The target is the small ribosomal subunit protein uS10c from Cyanidiaceae, with the sequence: MKIRLKFYSYSAQLVQSSLDQMAQIASQTAQVSKVCLPTKRKIFCVLRSPHVNKDSREHFEIRIHRRLLELKNASAATIDALMKVDLAYGVEVEIQQA

The starting design is an 80-residue minibinder: SEREMLRDIRRLPLDVARDGLKLIESPEGISRGDVRRYAKKVIRKVKKVQKKHKSEKGQRMARRVYIDAVLRIILAAENQ

Here is the predicted structure of the unmutated complex.
């Protein structure tokens, strides 16, 4: 069975450590592939001053780091092991059957 | 409040389990489409709880419900 886990975080360190943690646990019973997905960038435009003009505008960037873990030949043992993992706060996970 | 959070978190697994049991007990089995639709329903419910309860504890507990519910359905679909 093939499973994809997508990890998202504002912290590259957190997303990478979560990916590595899950991959290490899953590799004992399944074939794992780690993929670095393009970072999503969100840009916000805000005024620095209450006096509105184009010269007072500032741009802020928020980055969403993304990683993919693909599991091939996953078994019931793989699923049981994944259910025991507790990931750090600040990481979002999405699970897909491939 | 923490009491309100724990109440919502304790109800969440029961809500998703009800939908999951319908799939598991289906005489027609569980299709890949069924798994995808179930996972979307679960994540929507989990995100509603996470939007309401921003604490680290609430976020991690709700994420746990999502992971467990989806992995269990994938396993059930594979074992049919």
């Amino acid at each position: 069975m093939k499973i994809r886990l997508k990890f998202y975080s504002y912290s590259a360190q957190l997303v990478q450590s979560s990916l590595d943690q899950m991959a290490q646990i899953a590799s004992q019973t399944a074939q794992v592939s780690k993929v670095c997905l393009p970072t999503k960038r969100k840009i916000f435009c805000v005024l620095r001053s209450p006096h509105v003009n184009k010269d007072s505008r500032e741009h802020f960037e928020i980055r969403i780091h993304r990683r993919l873990l693909e599991l091939k030949n996953a078994s019931a043992a793989t699923i049981d092991a994944l259910m025991k993992v507790d990931l750090a706060y600040g990481v979002e996970v999405e699970i897909q059957q491939a | 409040s923490e009491r309100e959070m724990l109440r919502d978190i304790r109800r969440l697994p029961l809500d998703v389990a009800r939908d999951g049991l319908k799939l598991i007990e289906s005489p027609e089995g569980i299709s890949r489409g069924d798994v995808r639709r179930y996972a979307k329903k679960v994540i929507r419910k989990v995100k509603k709880v996470q939007k309401k309860h921003k604490s680290e504890k609430g976020q991690r507990m709700a994420r746990r419900v999502y992971i467990d519910a989806v992995l269990r359905i994938i396993l059930a679909a594979e074992n049919q």

The site combines a target helix bearing Ala76, Ile79, Leu82 and Met83, a loop from Val85 to Val91, and strands that include Met1, Ile3 and Glu92 to Gln97. The binder lays its third helix across this surface, and its second helix reaches the edge. Every structure and outcome here is computed, and none rests on a binding measurement. Each candidate is made from the working design, the best so far, and compared with it.

The first candidate is Arg63→Ile. The binder's Arg63 forms a salt bridge with target Asp86, rests against Leu87, and hydrogen-bonds to the backbone of Leu87, Ala88 and Val91. The edit is expected to hurt greatly. Isoleucine only grazes target Val93, and with no charge or side-chain donors it cannot hold the loop as arginine does, which probably explains the loss.

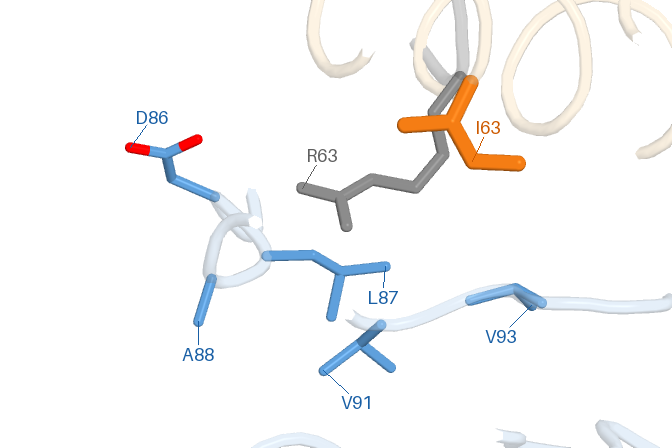
Arg63→Ile beside target Asp86, Leu87, Ala88 and Val91, with the old side chain gray, the new one orange and target residues blue. These views use one predicted model apiece and draw its polar contacts as dashes; some don't hold up in repeat predictions, and the text doesn't count them.

Arg63→Phe puts an aromatic ring in place of the same loop-binding arginine. By the model, this candidate is far less likely to bind. The ring does settle against target Glu92 and Val93, but nonpolar contact with the strand appears to be a poor trade for polar bonds to the loop.

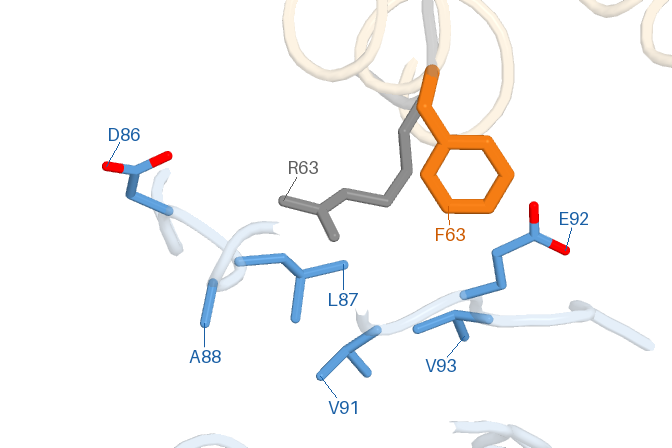
Arg63→Phe with target Asp86, Leu87, Ala88 and Val91 to Val93.

Near the end of the binder's third helix, Glu78→Pro replaces a residue that lies against target Met1. This is expected to hurt. Proline keeps no lasting contact with the target and, lacking a backbone NH, may also disturb the last helical turn.

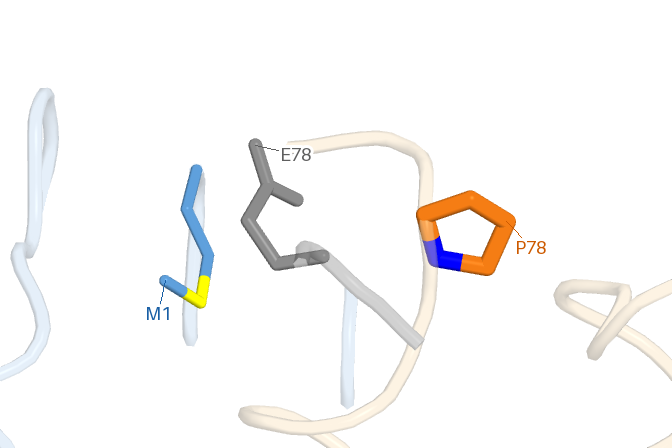
Glu78→Pro next to target Met1.

Arg63→Met + Ile74→Tyr alters both the loop-binding arginine and an isoleucine that touches target Ile3 and Gln97. The candidate is much less likely to bind, by the model, and has no reliable predicted placement on the target. Given the earlier results at position 63, losing arginine could be enough, so little can be said about the tyrosine.

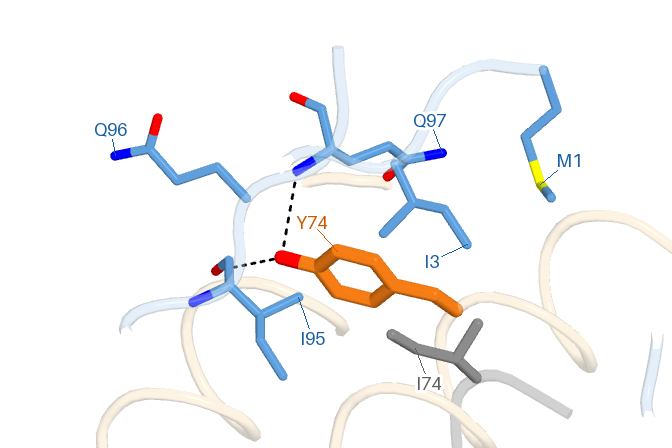
Ile74→Tyr among target Met1, Ile3 and Ile95 to Gln97.

In Lys47→Tyr + Glu56→Trp, the binder's lysine starts out salt-bridged to target Glu92 and its glutamate lies against Tyr89. Together the edits are expected to hurt badly. Tyr47 finds no stable partner, while Trp56 covers target Ala88 and Tyr89. Binder Arg63 gains contact with Val93, but Arg60 loses its hold on Tyr89 and the Leu87 backbone. The missing salt bridge, crowding at the loop, or both may be responsible.

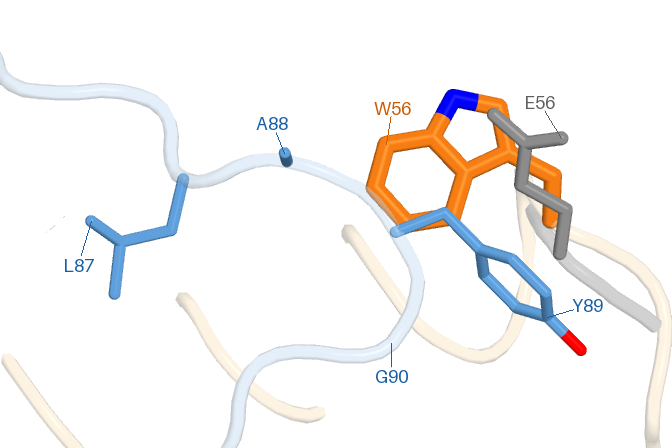
Glu56→Trp beside target Leu87 to Gly90.

Arg72→Ile changes a binder residue that leans on target Met83. The model makes binding far less likely and cannot place the binder with confidence. That contact alone hardly explains so large an effect. Isoleucine, short and branched near the backbone, may lack arginine's reach or suit this part of the helix poorly.

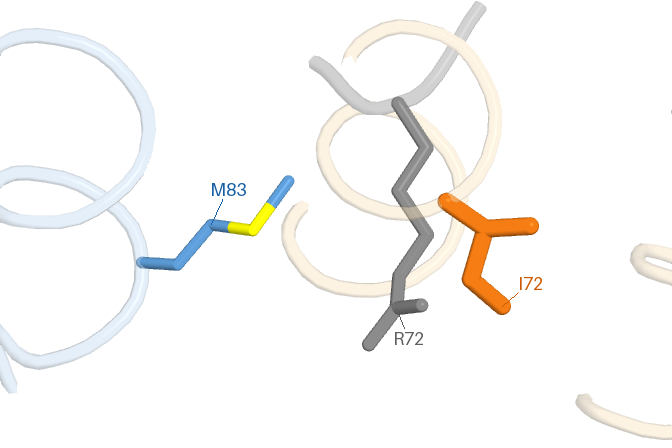
Arg72→Ile near target Met83, with the candidate overlaid on the working design's pose.

The binder's Leu71 nestles among target Leu82, Met83 and Ile95, and the next edit is Leu71→Tyr. It is expected to do major harm. No dependable binding arrangement emerges, plausibly because a broad ring with a polar hydroxyl does not fit the nonpolar space between the target's helix and strand.

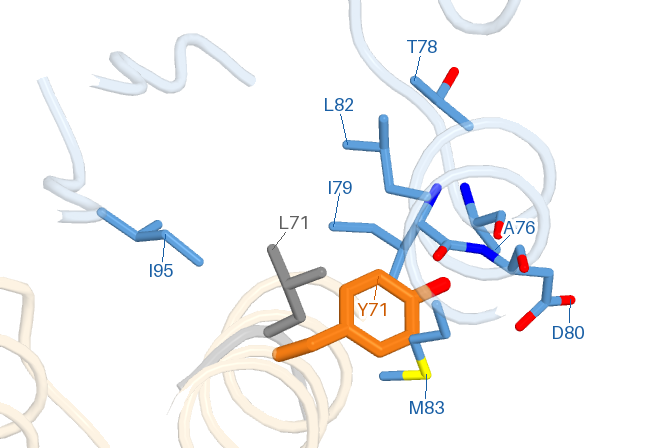
Leu71→Tyr overlaid on the working design's pose, among target Ile79, Leu82, Met83 and Ile95.

Arg64→Phe + Ile67→Asp replaces an arginine that hydrogen-bonds to the backbone of target Met83 and Val85, and an isoleucine that touches Ile95. Binding becomes much less likely, by the model, which leaves the binder's position uncertain. Phenylalanine cannot supply those hydrogen bonds, and aspartate would bring a charge to a nonpolar patch. Either could account for the result.

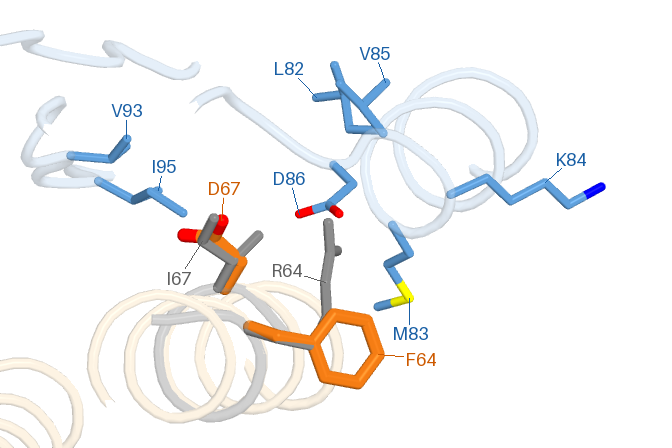
Arg64→Phe + Ile67→Asp overlaid on the working design's pose, with target Leu82 to Asp86, Val93 and Ile95.

Glu56→Gln + Ile67→Leu edits the binder residues lying against target Tyr89 and Ile95, respectively. The pair is expected to hurt considerably. Gln56 still meets Tyr89 and Leu67 touches both Val93 and Ile95, though binder Ile74 loses contact with target Ile3. These small shifts do not readily explain the size of the drop. The lost charge or the altered branching may matter.

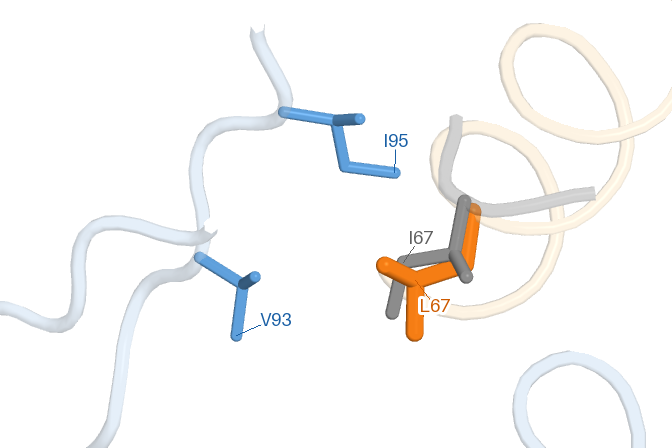
Ile67→Leu against target Val93 and Ile95.

Glu78→Asp shortens the binder's acidic side chain at target Met1 by one carbon. This candidate is more likely to bind, by the model, and becomes the working design. Aspartate touches Met1 just as glutamate does, so the contacts offer no explanation. Perhaps the shorter side chain positions its charge better near the start of the target chain.

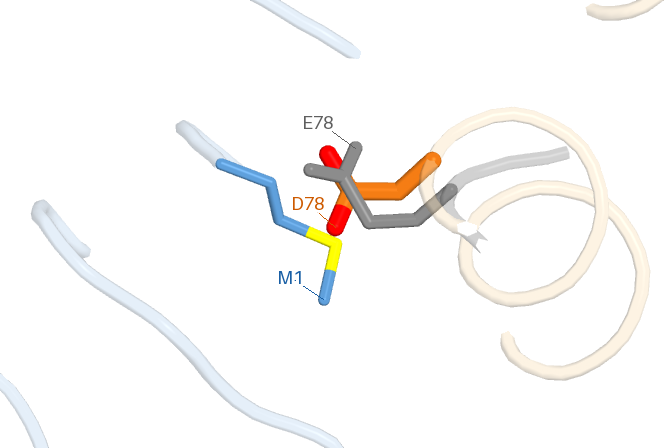
Glu78→Asp next to target Met1.

Tyr66→Arg + Arg72→Gln comes next. The binder's Tyr66 lies along target Glu94 and Ile95 and hydrogen-bonds to the Ile95 backbone, while Arg72 rests on Met83. A large setback is expected from these edits, and the predicted complex is no longer trustworthy. Losing the ring's fit against the strand is a plausible cause, but position 72 has already proved sensitive alone.

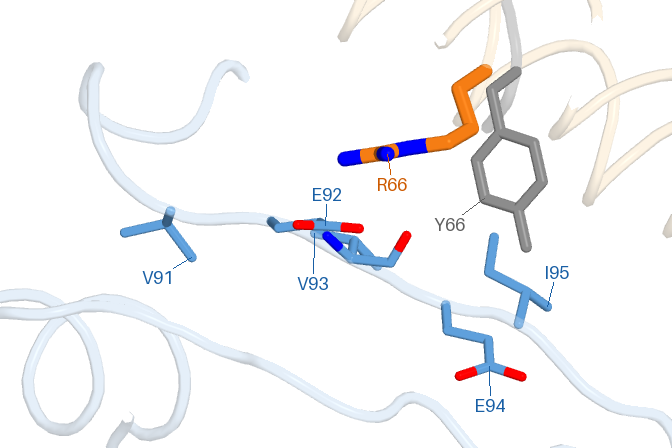
Tyr66→Arg overlaid on the working design's pose, beside target Val91 to Ile95.

Asp78→Gln exchanges the aspartate touching target Met1 for a longer, neutral side chain. The edit is expected to hurt, and aspartate stays. Glutamine still reaches Met1, which suggests that length, and possibly charge, count for more here than simply making contact.

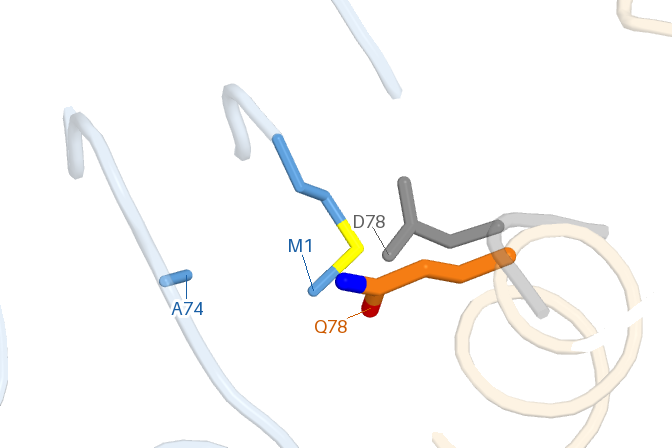
Asp78→Gln near target Met1 and Ala74.

Leu71→Trp + Asp78→Ile changes the leucine, now surrounded by target Ile79, Leu82, Met83 and Ile95, along with the aspartate at Met1. By the model, the candidate is far less likely to bind, and it adopts no convincing position. Tryptophan probably overfills the space, as tyrosine may, although removing Asp78 could contribute.

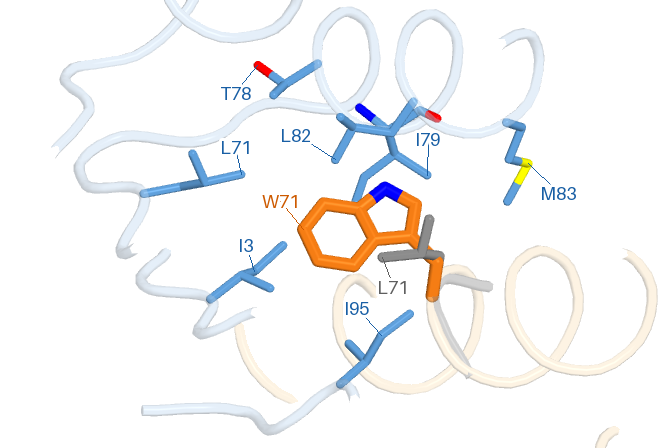
Leu71→Trp overlaid on the working design's pose, among target Ile3, Ile79, Leu82, Met83 and Ile95.

In Arg64→Gln + Asp68→Ile, the binder's arginine hydrogen-bonds to the backbone of target Met83 and Val85, and its aspartate only brushes Met83. The combination is expected to help, and both edits join Asp78 in the working design. Gln64 preserves the backbone hydrogen bonds with a neutral amide, and Ile68 now sits against Met83. Adding nonpolar contact while keeping the polar bonds is a likely reason for the gain, though neither edit is tested alone.

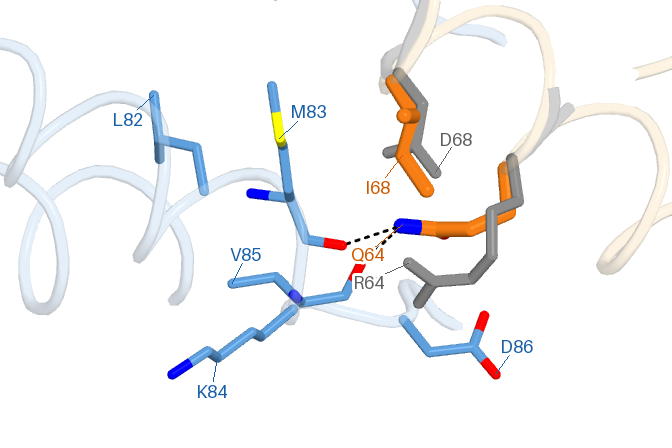
Arg64→Gln + Asp68→Ile beside target Leu82 to Asp86.

Gln59→Arg + Leu75→Phe enlarges binder residues that touch target Tyr89 and Ala76, respectively. The model rates this candidate less likely to bind. Arg59 keeps Tyr89, and Phe75 reaches Met1 as well as Ala76. On the binder's second helix, however, Val35 loses contact with target Gln97 and Lys47 loses its salt bridge to Glu92. The added bulk may shift the binder enough to loosen that edge.

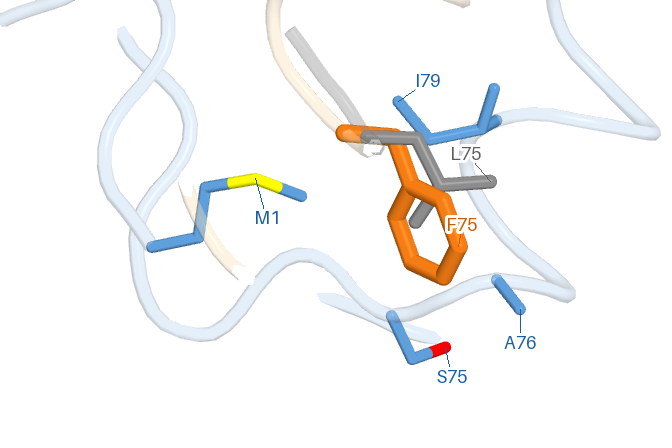
Leu75→Phe near target Met1, Ala76 and Ile79.

Arg60→Phe replaces a binder arginine that pairs with target Asp86, hydrogen-bonds to the Leu87 backbone and lies against Tyr89. It is expected to hurt severely. Phenylalanine merely rests on Asp86, binder Arg63 loses its own salt bridge to that residue, and binder Arg32 and Val35 no longer sit against target Gln97. Arg60 thus seems to steady the binder well beyond its own contacts.

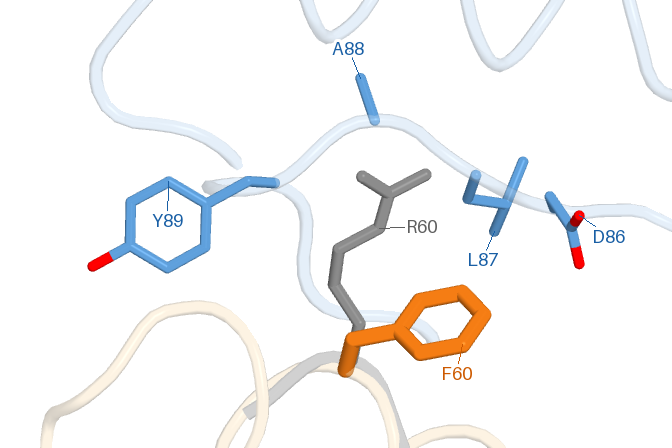
Arg60→Phe beside target Asp86 to Tyr89.

The best design overall carries Arg64→Gln + Asp68→Ile + Glu78→Asp. By the model, it is more likely to bind than the starting design, and its interface is predicted with confidence. Its sequence is: SEREMLRDIRRLPLDVARDGLKLIESPEGISRGDVRRYAKKVIRKVKKVQKKHKSEKGQRMARQVYIIAVLRIILAADNQ

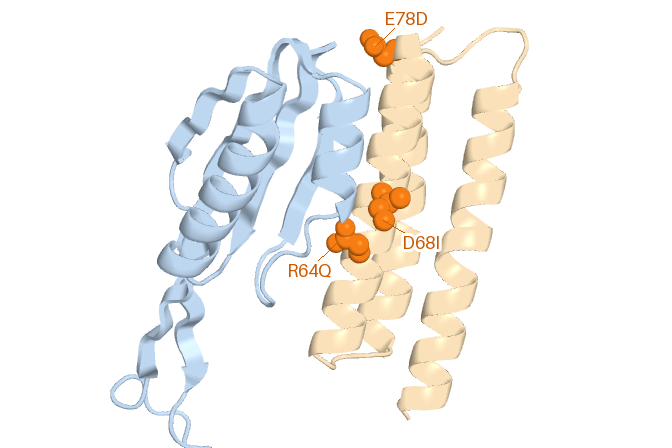
The final complex, with the target pale blue, the binder pale orange and the side chains that differ from the start as orange spheres.

For this target, the predictions favor a helix that holds the loop with polar groups and covers the neighboring nonpolar surface with aliphatic side chains. At the loop they favor arginine at binder positions 60 and 63, pairing with target Asp86 and donating hydrogen bonds to the backbone. Around target Met83 they favor Leu71 and Arg72, along with the combination of Gln64, a backbone hydrogen-bond donor, and nonpolar Ile68. Beside target Met1, a short acidic residue at binder position 78 does best among those tried.

The binder's Tyr66, Ile67 and Ile74 on the target strands, Lys47 at Glu92, Glu56 and Gln59 at Tyr89, and Leu75 at Ala76 are reasonable to keep, though each is changed only in a paired edit. The predictions argue against nonpolar replacements for the loop-binding arginines, aromatic bulk at position 71, isoleucine at 72 and proline at 78. They also discourage gaining a local contact at the cost of salt bridges and hydrogen bonds already in place.